Substitutions in a minibinder against a DUF2147 domain-containing protein

Target, DUF2147 domain-containing protein: MRRFALAAATFALLVPAAHGQEYQGNWVCRDGSAQKAGILTLYGGVYGFAARTAGDTASGTGAITSYTDGVGFNDGPLRAARGIEAGRMVAGPSGGSAVQLETPDAILMLCTPL

Starting minibinder: EEFKLVTLNIFLQDEDGEAKQFSFPYGVNSSSEIEFEYEFNKDTKIPKSDGKTYKTVKKGDKLEVEIEFPDGEIIEKTIKIEKIGDVKITIFIQ

Predicted structure:
Amino acid sequence: MRRFALAAATFALLVPAAHGQEYQGNWVCRDGSAQKAGILTLYGGVYGFAARTAGDTASGTGAITSYTDGVGFNDGPLRAARGIEAGRMVAGPSGGSAVQLETPDAILMLCTPL
Amino acid sequence: EEFKLVTLNIFLQDEDGEAKQFSFPYGVNSSSEIEFEYEFNKDTKIPKSDGKTYKTVKKGDKLEVEIEFPDGEIIEKTIKIEKIGDVKITIFIQ
Repeated sequence: MRRFALAAATFALLVPAAHGQEYQGNWVCRDGSAQKAGILTLYGGVYGFAARTAGDTASGTGAITSYTDGVGFNDGPLRAARGIEAGRMVAGPSGGSAVQLETPDAILMLCTPL
Repeated sequence: EEFKLVTLNIFLQDEDGEAKQFSFPYGVNSSSEIEFEYEFNKDTKIPKSDGKTYKTVKKGDKLEVEIEFPDGEIIEKTIKIEKIGDVKITIFIQ
């Protein structure tokens, strides 16, 4: 747990409990070659990834933790099969939001709203 | 507009009558159209229910998509694979 997240919660005392979770929804993910890699669903404390290729071991579900700037992947096949630990909310290439899927060392996918 | 999380179950029909399951969550709202692409190629192998054998996808195979809602309601659609490659799946939720 990051201490800055607790400090952000202190500022949230000025804002009622209804916070927007920008990451919630269905996302089309593309790899570094801009090829479609799959569909990412983020909702509450869970995620699902449906890899575009049938039978891909990255398909499945798992748990997430919400952060101010995105999500952390706690388990499931994105973590186990791809080493993806975080989804950072970033500005999309056409405007709006995107989710950037990251390992500790690399950006593997960029996901835009479906 | 209320956002709901459904489970998409995807089955491939087999000559033995056994379907193979892929499952993932999908977010829908009240007037959603579910649309995604799913790739099958000549080397795609789908595990059968016995956990030991595999089905290879071919032209003419049928893909079943099952949408399971949180209350247990299920909507089904069957899609014939006309061509190996990308399969675009479109399902209306009304």

All structures, and every gain, loss or lack of change reported here, were computed rather than measured.

1. F3->Q was favored by the calculation and became the reference. In this binder loop, the phenylalanine had rested against target G25 and Y43, whereas glutamine made a backbone hydrogen bond with Y43. Elsewhere, binder S23 gained a backbone hydrogen bond to target T61, and binder E39 lost its hydrogen bond to target T53. The two new bonds may have outweighed what was given up.

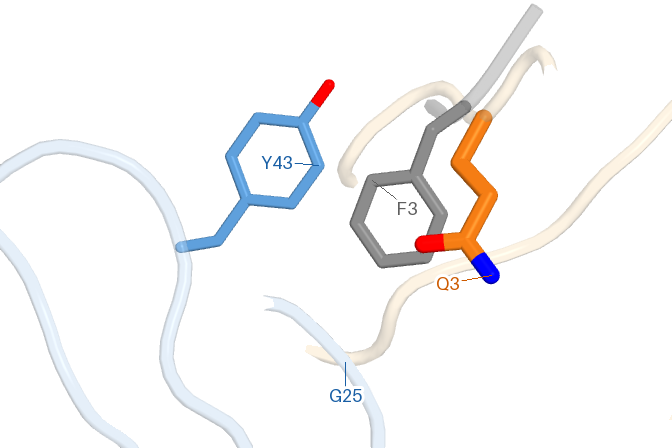
F3->Q beside target G25 and Y43, with the old side chain in gray, the new one in orange and target residues in blue. In every panel, a dashed line is a polar contact in that particular model; only those that persist from model to model count as bonds in the text.

2. G27->V made little difference to the calculation, and the reference kept glycine. Valine, in binder strand 2, preserved the backbone hydrogen bond to target N26 and added packing against target G25 and Y43. The bond from binder S23 to target T61 disappeared, possibly offsetting the added contact.

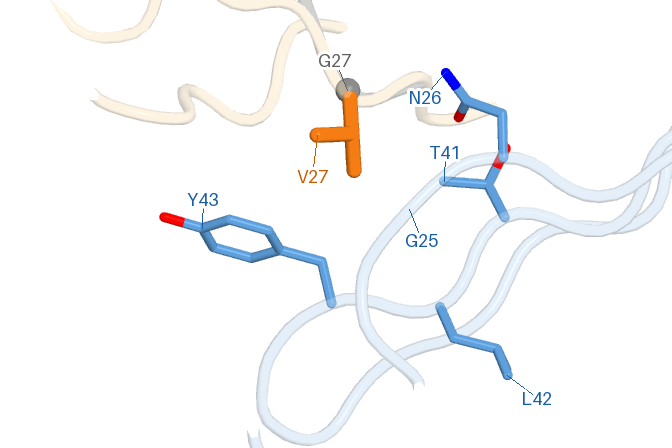
G27->V with target G25, N26, T41, L42 and Y43.

3. F22->L was strongly disfavored and was dropped. In the reference, this ring on binder strand 2 lay against target A50 and S59. The variant could not be placed reliably on the target, so the contacts of the smaller, nonaromatic leucine could not be assessed.

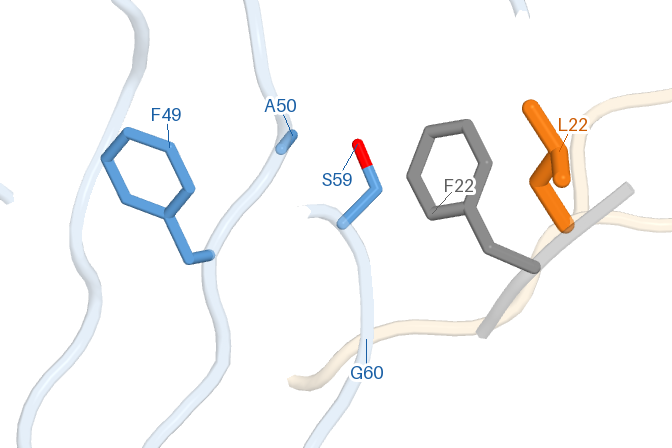
F22->L with target F49, A50, S59 and G60.

4. With E64->K, the calculation favored the variant, which became the reference. The substitution reversed a charge in binder strand 6, but neither side chain had a consistent contact with the target. The contacts did not explain the gain.

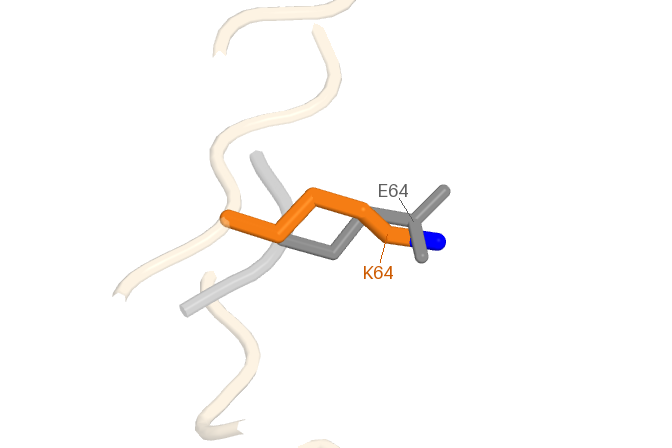
E64->K, with no target residue near enough to be drawn.

5. E39->V came out about even with the reference and was not retained. Valine in this binder loop gave up the salt bridge to target R52, but still packed against it and kept the backbone-to-backbone hydrogen bonds with target R52 and A54. In this background, the backbone pairing appeared to matter more than the charge.

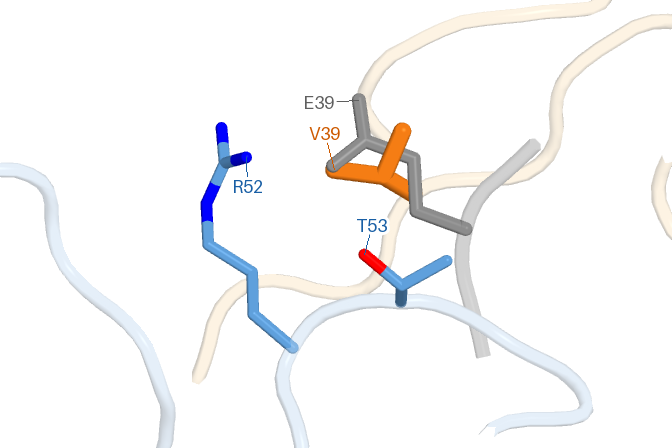
E39->V beside target R52 and T53.

6. F22->H was heavily disfavored by the calculation, so phenylalanine stayed. No dependable model of the complex emerged. Histidine is smaller and more polar, and may have been a poor replacement for the nonpolar ring over target A50 and S59.

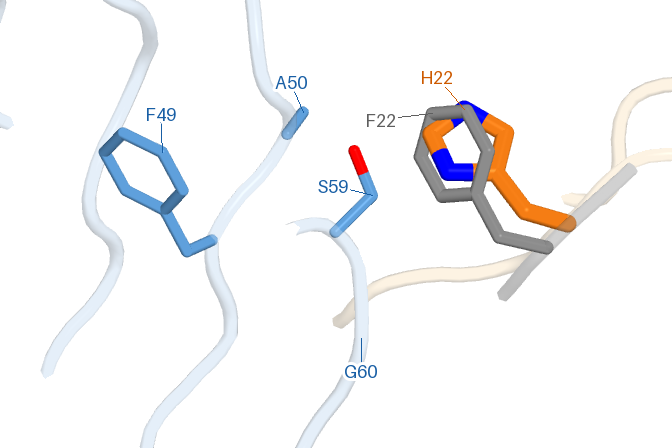
F22->H near target F49, A50, S59 and G60.

7. Y26->F had an essentially neutral effect, leaving the reference unchanged. From binder strand 2, phenylalanine lay against target N26 and L114 just as tyrosine had. This suggested that the ring supplied the useful contact and the hydroxyl added little.

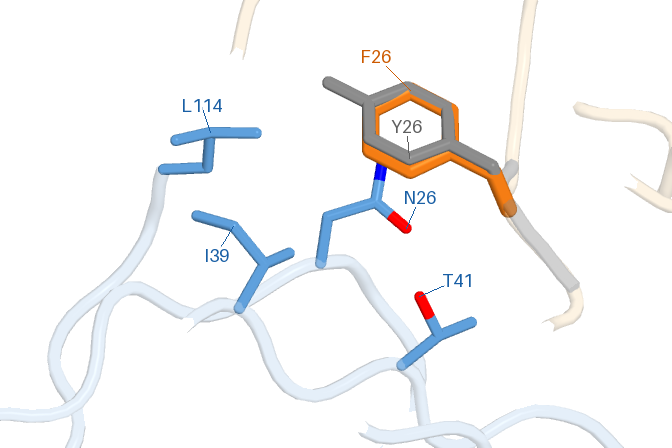
Y26->F with target N26, I39, T41 and L114.

8. F22->L, now made in the reference carrying K64, was disfavored and set aside. Leucine touched target A50 but no longer reached S59. Binder S23 lost its bond to target T61, and binder F24 and T44 lost contact with target G48 and A54, respectively, although binder F36 picked up target I39. Removing the ring seemed to disturb the fit beyond its own site.

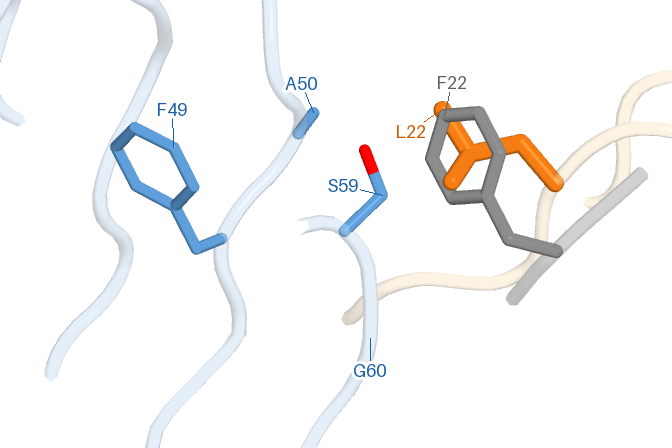
F22->L beside target F49, A50, S59 and G60.

9. For F22->Y, the calculation strongly disfavored the variant, and it was discarded. Tyrosine still covered target A50 and S59, but binder S23 lost its bond to target T61 and binder F24 its contact with target G48. The added hydroxyl may have been hard to accommodate, shifting the neighboring part of strand 2.

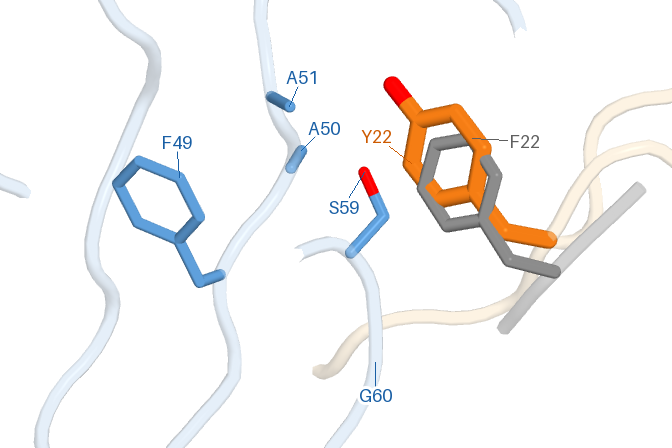
F22->Y with target F49, A50, A51, S59 and G60.

10. G27->V, repeated with K64 present in the binder, was favored and carried forward. Valine again added contacts with target G25 and Y43 while holding the backbone bond to target N26. This time the bond from binder S23 to target T61 survived, although binder Q3 lost its bond to target Y43 and binder F24 its contact with target G48. Valine suits a strand and offers nonpolar surface that glycine lacks; gaining that surface without losing the S23 bond may explain the difference from variant 2.

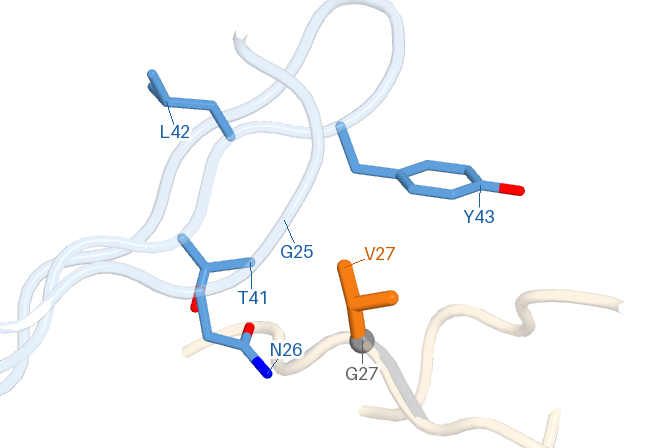
G27->V near target G25, N26, T41, L42 and Y43.

11. Y26->N was sharply disfavored and was not kept. The binder's new asparagine formed a hydrogen bond with target N26, but the packing against target N26 and L114 was gone, as was the bond from binder S23 to target T61. A small polar group apparently could not replace the broad face of the ring.

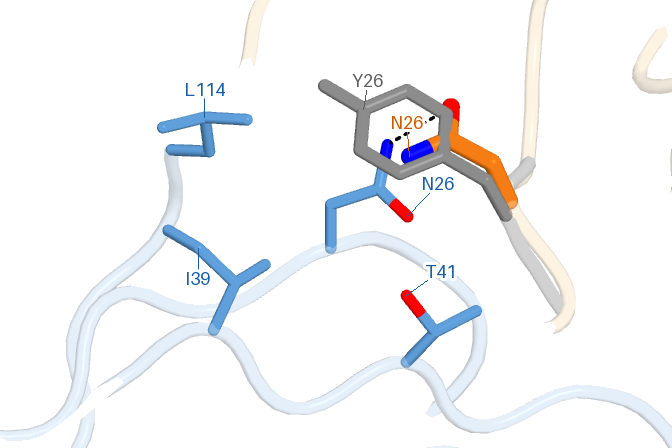
Y26->N with target N26, I39, T41 and L114.

12. F22->H, made in the reference carrying V27, was again disfavored by a wide margin and dropped. Histidine contacted target S59 but not A50, and binder S23 lost its bond to target T61. This was consistent with the methyl group of target A50 preferring a nonpolar partner, though leucine had shown that nonpolar character alone was not enough.

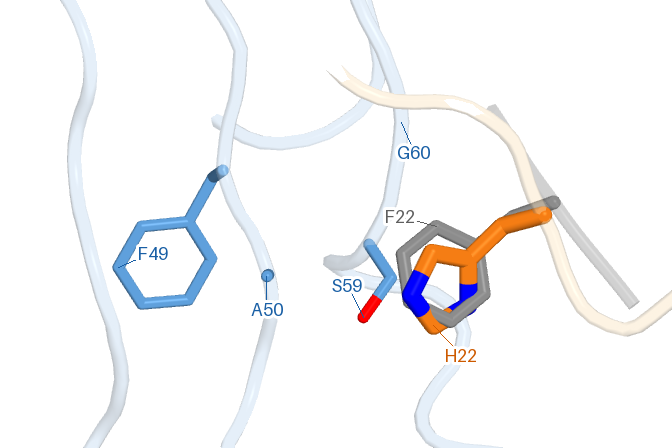
F22->H with target F49, A50, S59 and G60.

13. E37->Y was favored by the calculation and entered the reference. Glutamate in binder strand 3 had formed salt bridges with target K36 and R52. Tyrosine instead hydrogen-bonded to K36 and lay across target K36, G38, I39 and R52, while binder E35 gained contact with target L114. Lysine and arginine have long hydrocarbon stems, and a ring covering these along with I39 probably suited the patch better than charge pairing alone.

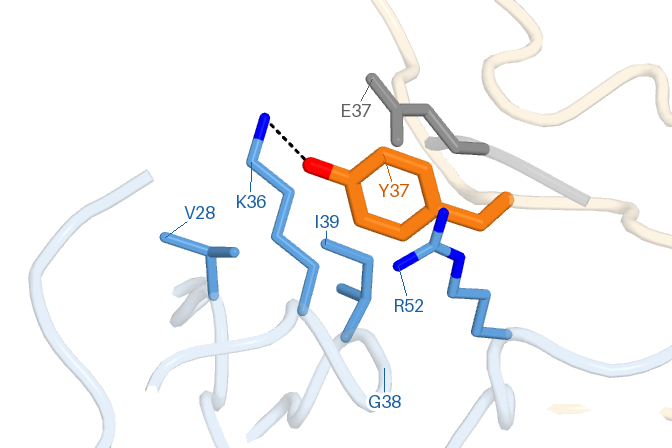
E37->Y with target V28, K36, G38, I39 and R52.

14. Q21->L proved strongly disfavored, and glutamine remained. In binder strand 2, it had only grazed target A54 and G55; leucine made no lasting contact. Binder F22 came away from target A50 and S59, and binder S23 lost its bond to target T61, while binder Q3 gained hydrogen bonds to target Q24 and Y43. The penalty therefore seemed indirect, arising from a change in how the strand sat on the target.

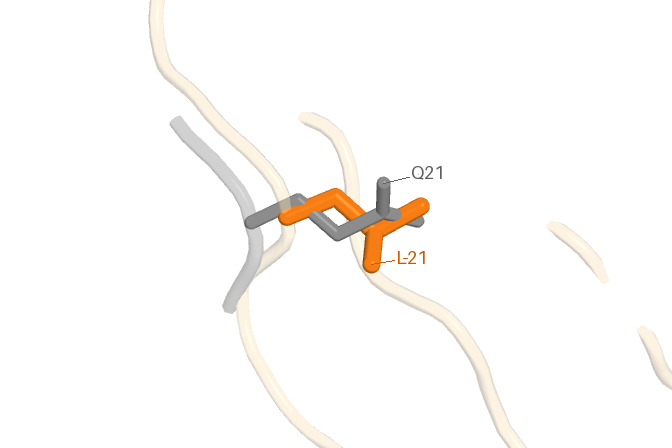
Q21->L, with the old binder superimposed on the new pose and no target residue close enough to be drawn.

15. Y38->F was heavily disfavored and was not adopted. Tyrosine in this binder loop had touched target A54, whereas phenylalanine found no stable partner. Binder F22, S23 and P25 also lost their respective contacts with target S59, T61 and Y47. The hydroxyl may have helped position the loop, but it had no hydrogen bond to the target that would account for so large an effect.

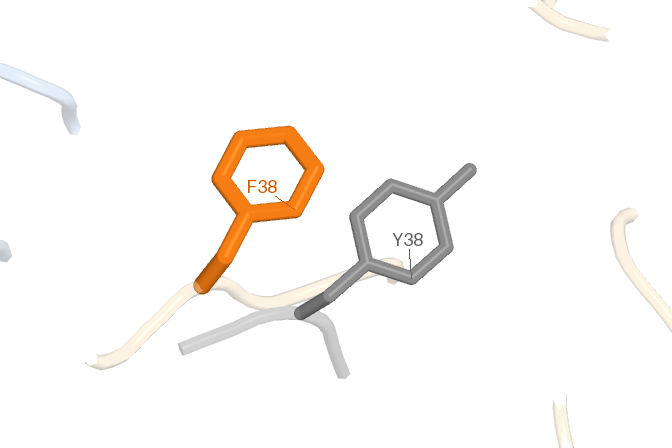
Y38->F, with the old binder overlaid on the new pose and no target residue within drawing range.

16. With Y26->I, the variant was strongly disfavored and the reference stood. Isoleucine kept contact with target N26 but not L114. The same three contacts of binder F22, S23 and P25 were lost as in variant 15, while binder Q3 gained a backbone bond to target Y43 and binder F36 met target I39. A branched aliphatic side chain seemed a poor substitute for a flat ring here.

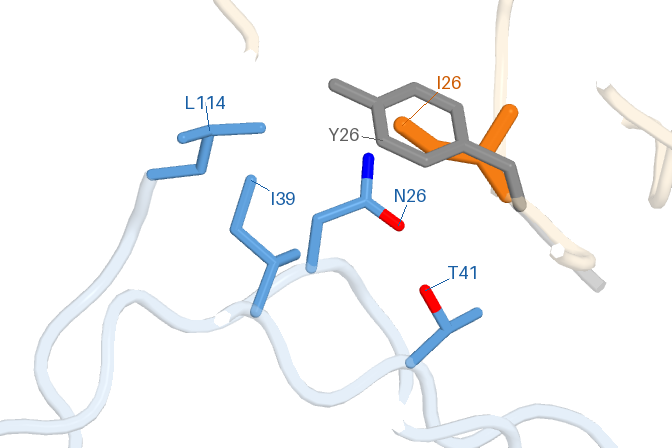
Y26->I near target N26, I39, T41 and L114.

17. F24->V was neither favored nor disfavored, so the reference kept phenylalanine. Its ring, on binder strand 2, had contacted target G48 and A50. Valine met target G48, F49 and G60, and binder P25 gained target V46. The new contacts plausibly made up for the smaller side chain.

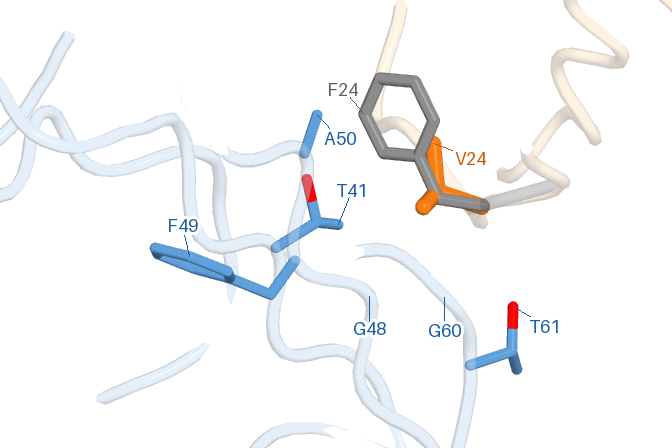
F24->V with target T41, G48, F49, A50, G60 and T61.

18. Y26->H was disfavored by the calculation and set aside. Histidine both packed against and hydrogen-bonded to target N26, but did not reach target L114. Its flat ring may explain why the penalty was milder than for asparagine or isoleucine, while all three shared the loss of L114.

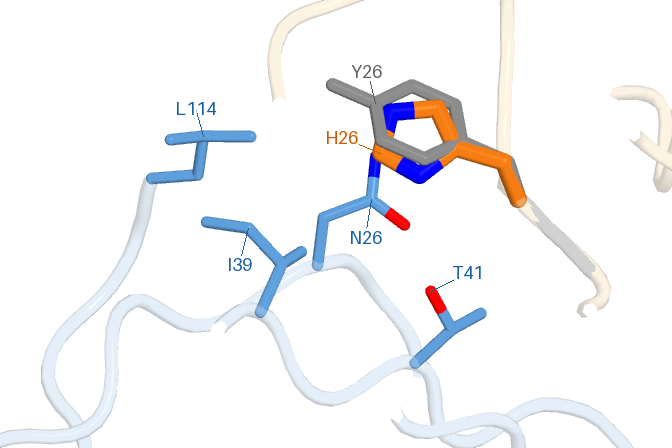
Y26->H beside target N26, I39, T41 and L114.

19. E39->I was strongly disfavored and was not carried forward. Isoleucine kept the packing and backbone pairing with target R52, but lost the salt bridge and the backbone bond to target A54. Binder T44 also left target A54, and binder S23 lost its bond to target T61. Since valine had shed the charge without penalty, disruption of the loop was the likelier cause, although the salt bridge may have mattered more once binder E37 was gone.

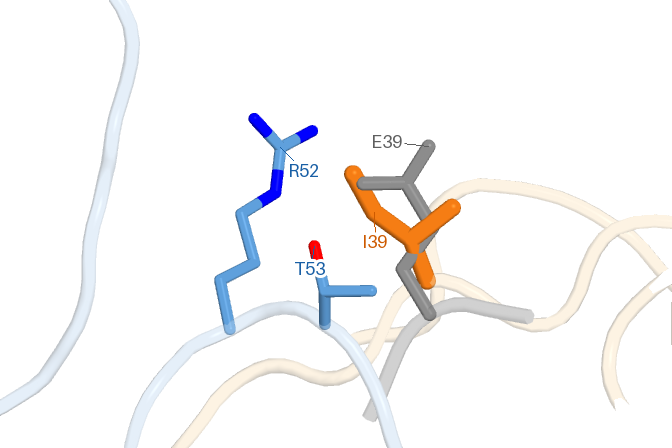
E39->I with target R52 and T53.

The best design overall was variant 13, carrying F3->Q/G27->V/E37->Y/E64->K. The calculation strongly favored it over the start, and its interface was predicted with confidence.

Final sequence: EEQKLVTLNIFLQDEDGEAKQFSFPYVVNSSSEIEFYYEFNKDTKIPKSDGKTYKTVKKGDKLKVEIEFPDGEIIEKTIKIEKIGDVKITIFIQ

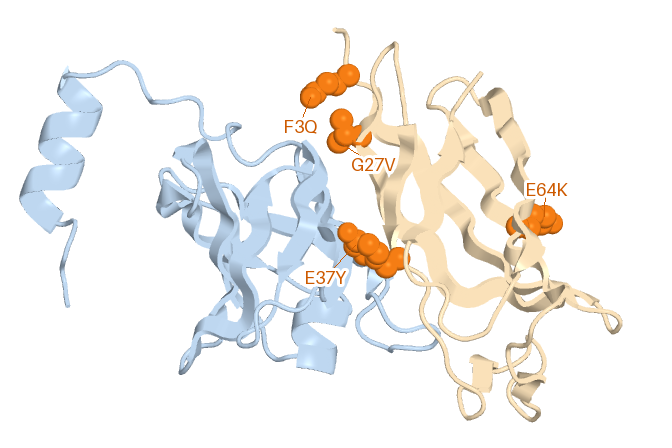
The whole final complex, with the target in pale blue, the binder in pale orange and side chains that differ from the start as orange spheres.

The predictions favored a binder that laid strand 2 along the target, with backbone hydrogen bonds from binder S23, P25 and V27 to target T61, T41 and N26, respectively. Binder position 22 did best with phenylalanine over target A50 and S59, and position 26 with tyrosine or phenylalanine spanning target N26 and L114. Binder position 24 accepted phenylalanine or valine. Valine at binder position 27, against target G25 and Y43, helped when the S23 bond was preserved.

Beyond that strand, the predictions favored binder Y37 across target K36, G38, I39 and R52, binder Y38 beside target A54, and a residue at binder position 39, glutamate or valine, that kept backbone pairing with both target R52 and A54. Binder Q3 and K64 were also favored, though neither held a steady target contact in the final model. The binder substitutions to avoid were leucine, histidine or tyrosine at 22; asparagine, isoleucine or histidine at 26; leucine at 21; phenylalanine at 38; and isoleucine at 39. Most of these also cost the modelled bond between binder S23 and target T61, suggesting that a side chain had to suit its own site without unseating strand 2.